# Substitutions in a nanobody designed against ribosomal protein eL18

The target is large ribosomal subunit protein eL18 from Candidatus Micrarchaeota.

Target sequence: MKHEKDNQLLRSLIGDLLKTEKPLWIKVAYELSKPRRKRIEVNLSKIDAFANDDETILVPGKVLGSGNVSKKVTVAAFSFSESAKQLISMAGGKAMTIESLRKTNPEGKGVTIIK

Starting nanobody, numbered sequentially rather than by an antibody scheme: QVQLQESGGGLVQAGGSLRLSCTTSGRYGTENFISWFRQAPGEEREFVGAIMMEIKVRYYADSVKGRFTISRDNAKNTFYLQMNSLKTEDTAVYYCAAVEIHVIVTGTDEYYWGQGTQVTVSS

Predicted starting complex, target first:
């Protein structure tokens, strides 16, 4: 079942993040551990309002394509709506998974959490 | 300034039990997230388990799952690591650690560490 597979992926990610000794990744694990009804969903309009150009943004949850984004940002999240991915790309930015960001930036330097 | 202090370490025979304590004092909501790590001589520090109080979730490393339990006292400033069915492989210095969970904006966060307490499991 799709929900069971997503839960397994989420638990695996949380476990990997908890094994780090980095506060950023612990905070991400904390937010991802919340019950489903409290899980983070962030619209692009909020990212656009708070982010700076060339900033790396981490959303510990899902990014939705409501609104628009004019800034060139790298966004890492657990999941994205298809429209969110397209809008980020059209602004010159990049959408990626949290695990991919962790592998390329294990220290979490310069990463801002938006939730 | 956050301060963490472990206690309860010692020498125990394999198959035995030991309870470690971690007392937290400080600010930034560090009582909301406590983790335990351990480090054997010549090895990298490894995760043992964590408790997230607001959401009432506990996580354990596979190597200790079913044998170790994290709990908290009613005063909410002392956390316990109950270690049962101890093995010689559990010999290590055990550390508790805390992090500020509720800072949503980019800032300098610290992972706060205790001094460690030695657990030695003899065969």
């Amino acid at each position: 079942m799709k929900h069971e597979k997503d839960n397994q992926l989420l638990r695996s990610l949380i476990g990997d993040l908890l094994k780090t000794e980095k506060p950023l990744w612990i905070k991400v694990a904390y937010e991802l551990s919340k019950p489903r009804r409290k899980r983070i969903e962030v619209n692009l309009s909020k990212i656009d309002a708070f982010a700076n150009d060339d900033e790396t943004i981490l959303v510990p949850g899902k990014v939705l394509g409501s609104g628009n984004v004019s800034k060139k940002v790298t966004v890492a999240a657990f999941s994205f709506s298809e429209s969110a991915k397209q809008l980020i790309s059209m602004a010159g930015g990049k959408a990626m998974t949290i695990e991919s960001l962790r592998k390329t930036n294990p220290e979490g330097k310069g990463v801002t959490i938006i939730k | 300034q956050v301060q963490l202090q472990e206690s309860g370490g010692g020498l125990v025979q394999a198959g035995g039990s030991l309870r470690l304590s971690c007392t937290t004092s400080g600010r930034y909501g560090t009582e909301n997230f406590i983790s335990w790590f351990r480090q054997a001589p010549g090895e990298e520090r490894e995760f043992v388990g964590a408790i997230m109080m607001e959401i009432k979730v506990r996580y354990y490393a596979d190597s200790v799952k079913g044998r170790f339990t994290i709990s908290r006292d009613n005063a909410k400033n002392t956390f316990y690591l109950q270690m049962n069915s101890l093995k010689t492989e559990d010999t290590a210095v055990y550390y508790c650690a805390a992090v500020e969970i509720h800072v949503i904006v980019t800032g300098t966060d610290e992972y706060y560490w205790g001094q460690g307490t030695q657990v030695t499991v003899s065969s």

All structures and binding changes described here are computed predictions, not laboratory measurements.

1. The starting nanobody is the reference for I101->Y, T106->V and Y111->F, all in CDR3. Binder I101 lies against target Y30, binder T106 has no consistent partner, and binder Y111 covers target E21, P23 and I26. The variant is computed to be unfavorable and is set aside. It cannot be placed reliably on the target, so its contacts offer no explanation.

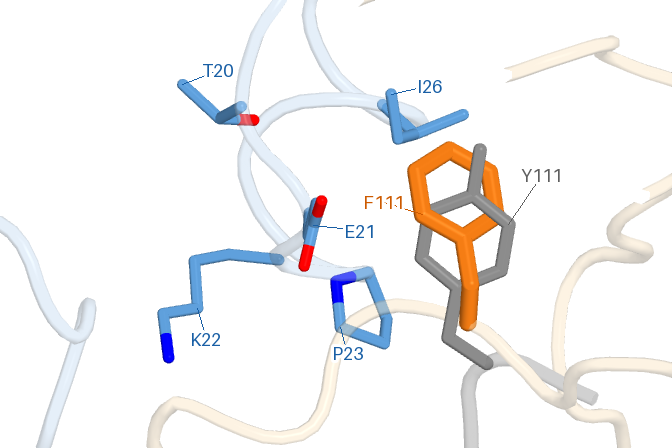
Y111->F, overlaid on the reference pose near target E21, P23 and I26, with the old side chain gray, the new one orange and target residues blue. Only one of the repeated predictions is pictured each time, with dashes for its possible hydrogen bonds; some don't hold up in repeat predictions, and the text doesn't count them.

2. The next variant combines Y59->S in CDR2 with D109->W in CDR3. The tyrosine rests on target I14 and L18 and hydrogen-bonds to target S33, while the aspartate meets target P23 and forms a salt bridge with target K27. Predicted binding is much weaker, and the reference stands. No dependable pose emerges, though giving up both a packed ring and a charge pair is a plausible cost.

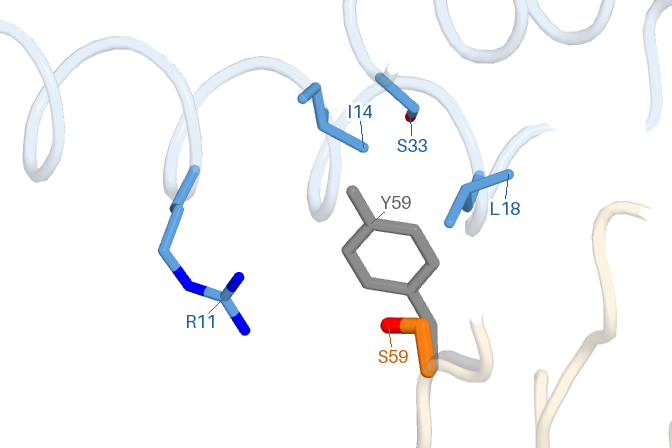
Y59->S, overlaid on the reference pose near target I14, L18 and S33.

3. V99->I adds a carbon to a CDR3 side chain that touches P23 and I26 on a target helix. The calculation favors it, and it becomes the reference. Isoleucine keeps those partners, but the nanobody shifts: binder H102 gains a hydrogen bond to target Y30, and binder Y111 gains one to the backbone of target E21. Some packing on target L18 is lost. The benefit may come from this repositioning as much as from the added bulk.

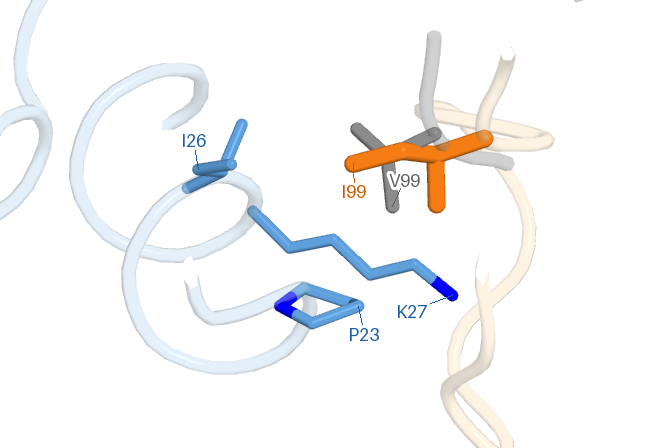
V99->I beside target P23, I26 and K27.

4. F33->L in CDR1 is paired with Y111->M. The phenylalanine now touches target I26, and the tyrosine meets target P23 and hydrogen-bonds to the backbone of target E21. Predicted binding is stronger, so both substitutions are kept. Leucine stays on target I26, and methionine spans target E21, P23 and I26. The pose moves again, and binder R45 forms a salt bridge with target E21. More pliable side chains may help the surfaces settle together, although neither substitution can be credited alone.

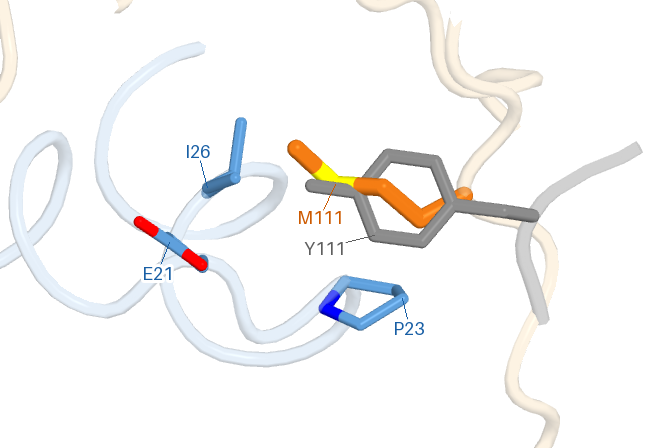
Y111->M beside target E21, P23 and I26.

5. This variant carries L33->Y, I99->L and G107->S. Binder L33 touches target I26, binder I99 touches target I26 and K27, and binder G107 in CDR3 has no steady partner. The combination is computed to be favorable and becomes the reference. Tyrosine reaches target L18 as well as I26, leucine sits on target P23 and I26, and serine meets target G108. Broader coverage of the nonpolar surface is a likely contributor.

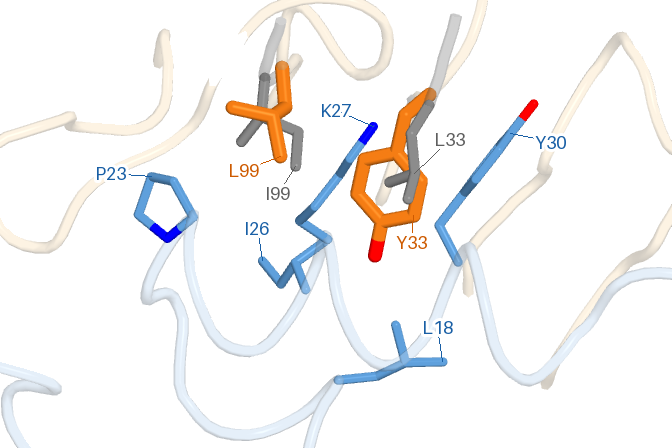
I99->L and L33->Y among target L18, P23, I26, K27 and Y30.

6. M52->N replaces a CDR2 methionine that lies across target L18, Y30 and S33. The calculation strongly disfavors it, so methionine stays. Asparagine retains only target Y30, suggesting that a short polar amide cannot replace a long hydrophobic chain between these helical residues.

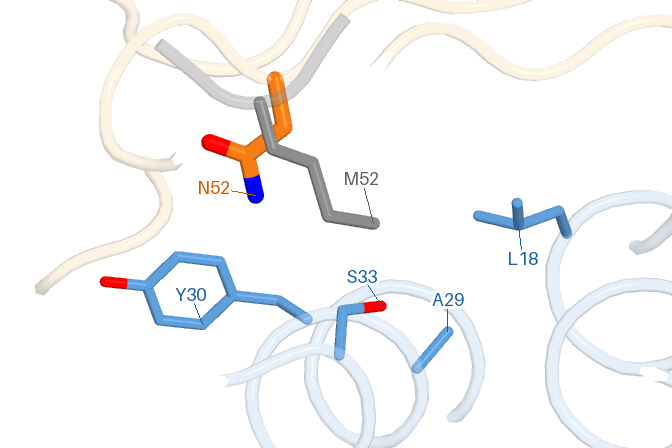
M52->N near target L18, Y30 and S33.

7. Y33->D and Y59->N exchange two rings for small polar groups. Binder Y33 covers target L18 and I26, while binder Y59 contacts target I14 and L18 and hydrogen-bonds to target S33. Predicted binding is far weaker, and the pair is dropped. In a shifted pose, aspartate meets target Y30, asparagine only grazes target L18, and the salt bridge to target E21 disappears. The hydrophobic patch is probably left poorly covered.

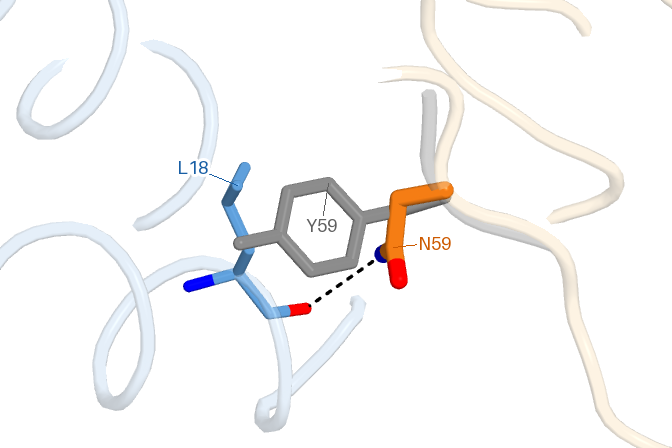
Y59->N near target L18, with the reference nanobody overlaid on the new pose.

8. I55->E in CDR2 accompanies V105->N and T106->R in CDR3. The isoleucine contacts target S33 and K34, the valine target P23, L24 and K27, and the threonine just brushes target L24. The variant is computed to be strongly unfavorable and is discarded. Yet polar contacts appear: the new glutamate pairs with target K38, asparagine hydrogen-bonds to target K27 and, backbone to backbone, I113, and arginine engages target E55 and T112. These may not repay the loss of nonpolar packing and of the hydrogen bond from binder Y59 to target S33.

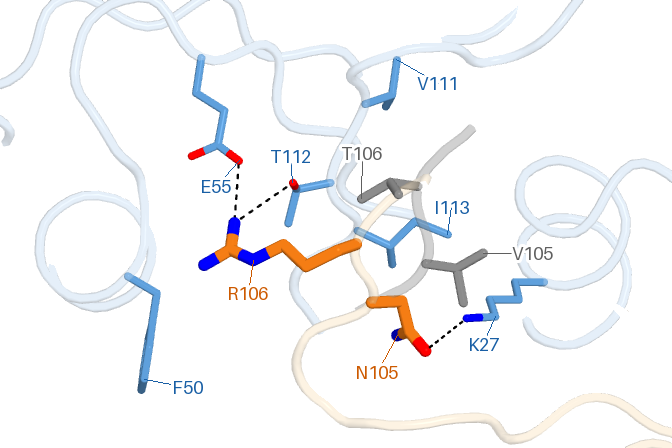
V105->N and T106->R near target K27, E55, T112 and I113, with the reference nanobody overlaid on the new pose.

9. T106->F puts a ring where threonine skims target L24. The calculation disfavors it, leaving the reference unchanged. Phenylalanine hardly reaches target K27, and binder V105 loses its contact with that lysine. The ring seems to disturb its neighbor without finding a surface of its own.

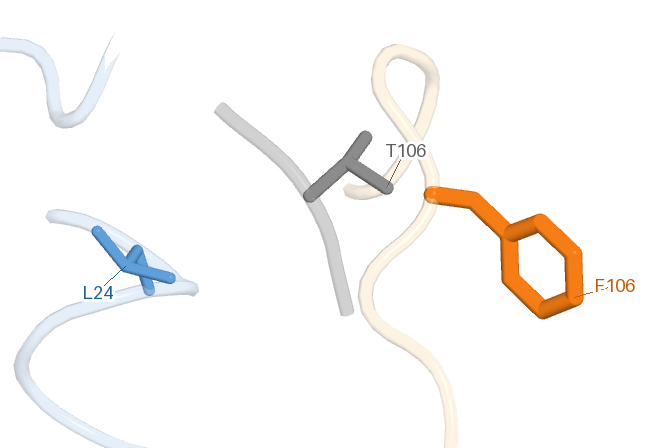
T106->F near target L24.

10. Y33->F removes only the hydroxyl from the ring on target L18 and I26. Predicted binding is weaker, and tyrosine is retained. Phenylalanine has the same partners, so the hydroxyl appears to matter for a reason the contacts do not reveal.

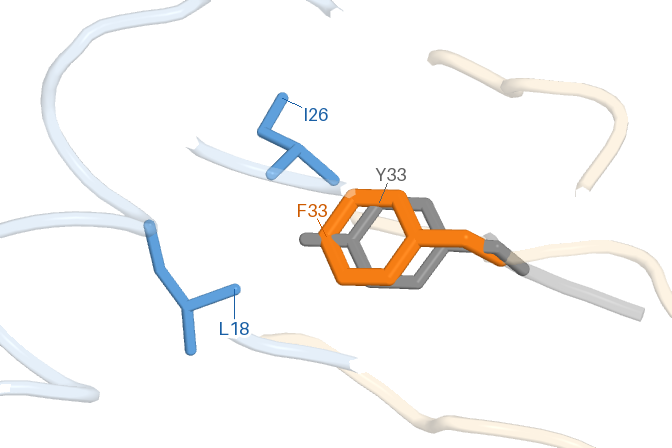
Y33->F beside target L18 and I26.

11. M52->P, S107->M and M111->F come together. Binder M52 spans target L18, Y30 and S33, binder S107 meets target G108, and binder M111 rests on target P23 and I26. The calculation strongly disfavors the set, and none is kept. Proline holds only target L18, phenylalanine only target I26, and the new methionine scarcely reaches target K109. Thinner packing and a lost salt bridge to target E21 probably contribute, and proline may also strain CDR2.

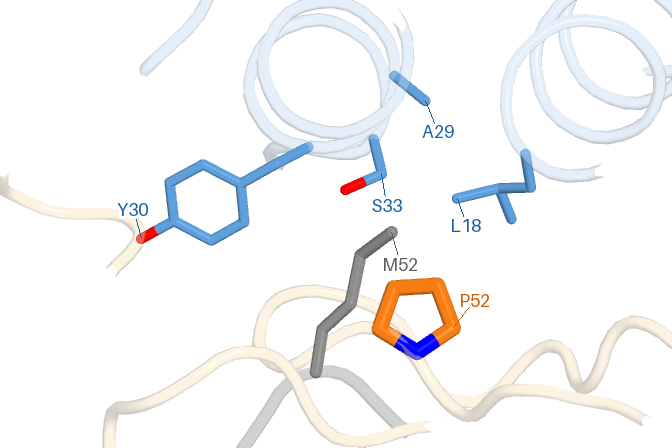
M52->P near target L18, Y30 and S33.

12. H102->L changes a CDR3 residue that leans on target Y30. Predicted binding is essentially unchanged, and the reference keeps histidine. Leucine leans on the same ring, suggesting that this contact does not need histidine's polar atoms.

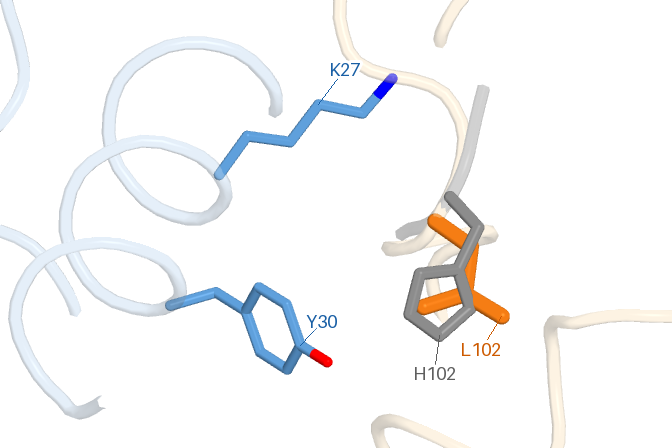
H102->L near target K27 and Y30.

13. L99->M places a longer, unbranched chain where leucine meets target P23 and I26. It is computed to be unfavorable and is not adopted. Methionine keeps both partners and adds target K27, so lost contact is not the explanation. A compact, branched side chain may simply fit better.

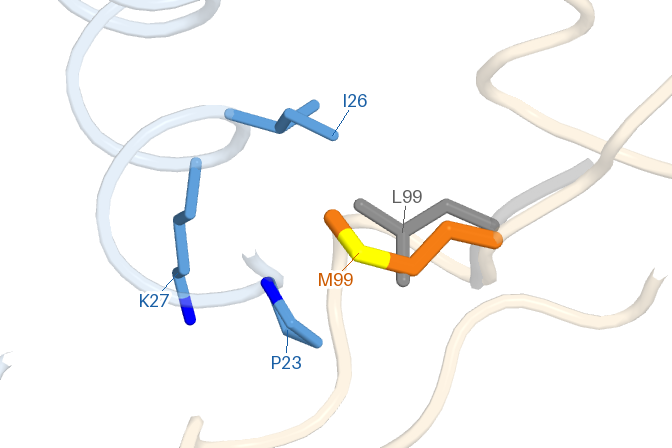
L99->M beside target P23, I26 and K27.

14. Here the substitutions are Y33->W, V105->P and D109->E. The tyrosine covers target L18 and I26, the valine target P23, L24 and K27, and the aspartate target P23. Predicted binding is much weaker, and the reference holds. Tryptophan keeps the tyrosine's partners, proline trades target P23 for I113, and glutamate gains a salt bridge to target K27. The contacts do not clearly explain the drop, though a bulkier ring or a stiffened CDR3 could be responsible.

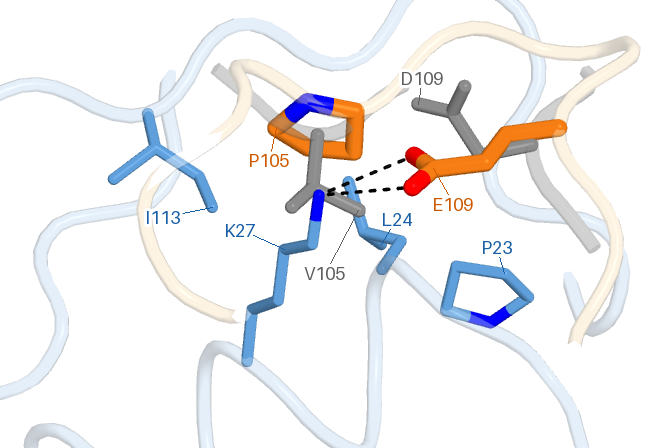
V105->P and D109->E near target P23, L24, K27 and I113.

15. L99->V shortens the side chain on target P23 and I26, while V105->I lengthens the one on target P23, L24 and K27. The pair is favored by the calculation and becomes the reference. Both positions keep their partners, and binder M111 regains contact with target E21. Redistributing bulk may improve the fit along the helix, but valine's own contribution is unknown, since it returns alongside another substitution.

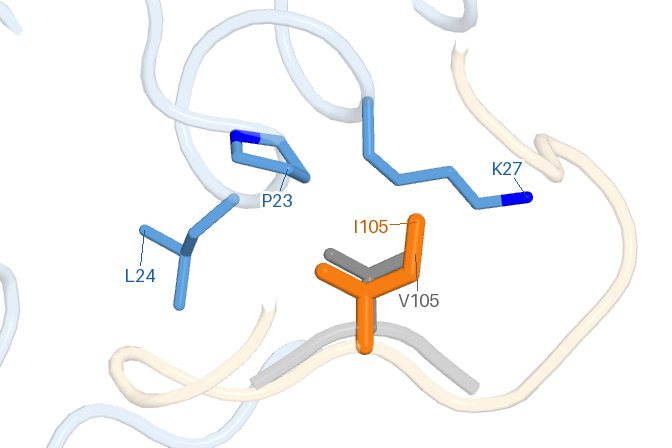
V105->I beside target P23, L24 and K27.

16. Y33->L removes the ring on target L18 and I26, and V57->T alters a CDR2 residue that lightly brushes target S33. The variant is computed to be strongly unfavorable, so neither is carried forward. Leucine keeps the ring's partners, while threonine has no steady contact. Binder Y59 loses its hydrogen bond to target S33, and binder I101 loses its hold on target I26 and its backbone hydrogen bond to target K27. The cost may therefore arise largely at neighboring positions.

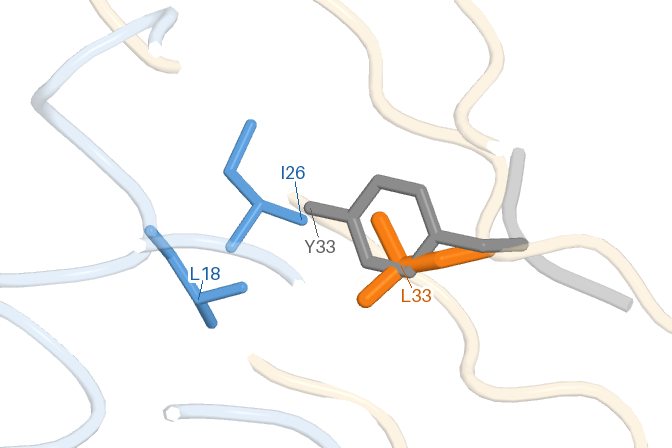
Y33->L beside target L18 and I26.

17. Y33->I, again at the position covering target L18 and I26, is combined with E54->F, which replaces a CDR2 glutamate hydrogen-bonded to target Y30. Predicted binding is weaker, and the reference stays. Isoleucine touches target I26 and Y30 but not L18, and phenylalanine only skims target Y30. Binder I101 again loses its backbone hydrogen bond to target K27. Lost hydrogen bonds and poorer coverage are both plausible causes.

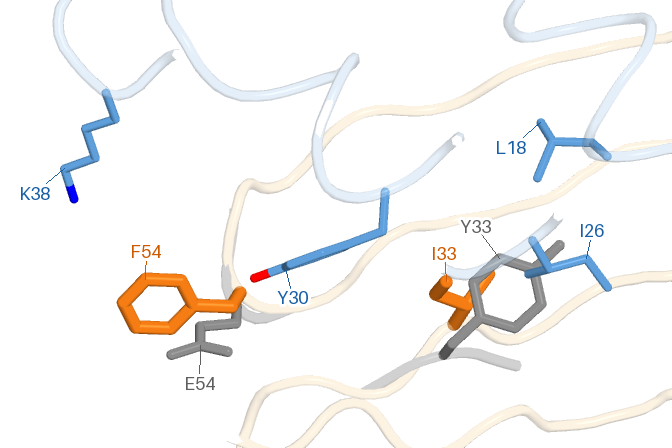
Y33->I and E54->F near target L18, I26, Y30 and K38.

The best design overall is variant 15, which differs from the start by F33->Y, V105->I, G107->S and Y111->M. Its predicted binding is much stronger than the starting nanobody's, and its interface is modelled with confidence.

Final sequence: QVQLQESGGGLVQAGGSLRLSCTTSGRYGTENYISWFRQAPGEEREFVGAIMMEIKVRYYADSVKGRFTISRDNAKNTFYLQMNSLKTEDTAVYYCAAVEIHVIITSTDEMYWGQGTQVTVSS

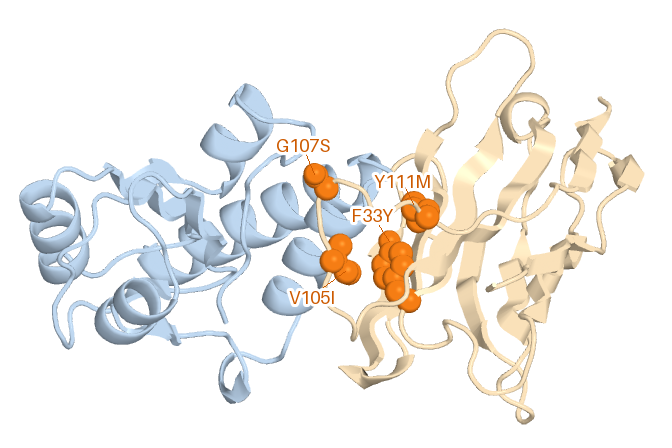
The final complex, with the target pale blue, the nanobody pale orange and side chains that differ from the start as orange spheres.

The predictions favor a binder that covers the helical surface formed by target L18, P23, I26 and Y30 with well-fitted, largely nonpolar side chains. On the binder, that means tyrosine at 33, where even phenylalanine is disfavored, a long hydrophobic residue such as methionine at 52, and a branched aliphatic residue at 99, whose best size may depend on its neighbors. Binder I55, Y59, I101, I105, S107 and M111 complete the favored surface, although they are tested only in combinations. Around this core, the favored design keeps a salt bridge from binder R45 to target E21, and hydrogen bonds from binder E54, Y59 and I101 to target Y30, S33 and K27, respectively.

The calculations argue against a short polar residue at binder position 52, methionine at 99 and phenylalanine at 106. Combinations that put small polar residues at 33 or 59, or proline at 52 or 105, are also disfavored. Variants that gain salt bridges while disturbing the existing packing are predicted to bind more weakly, so the fit over the hydrophobic patch is the first thing to preserve.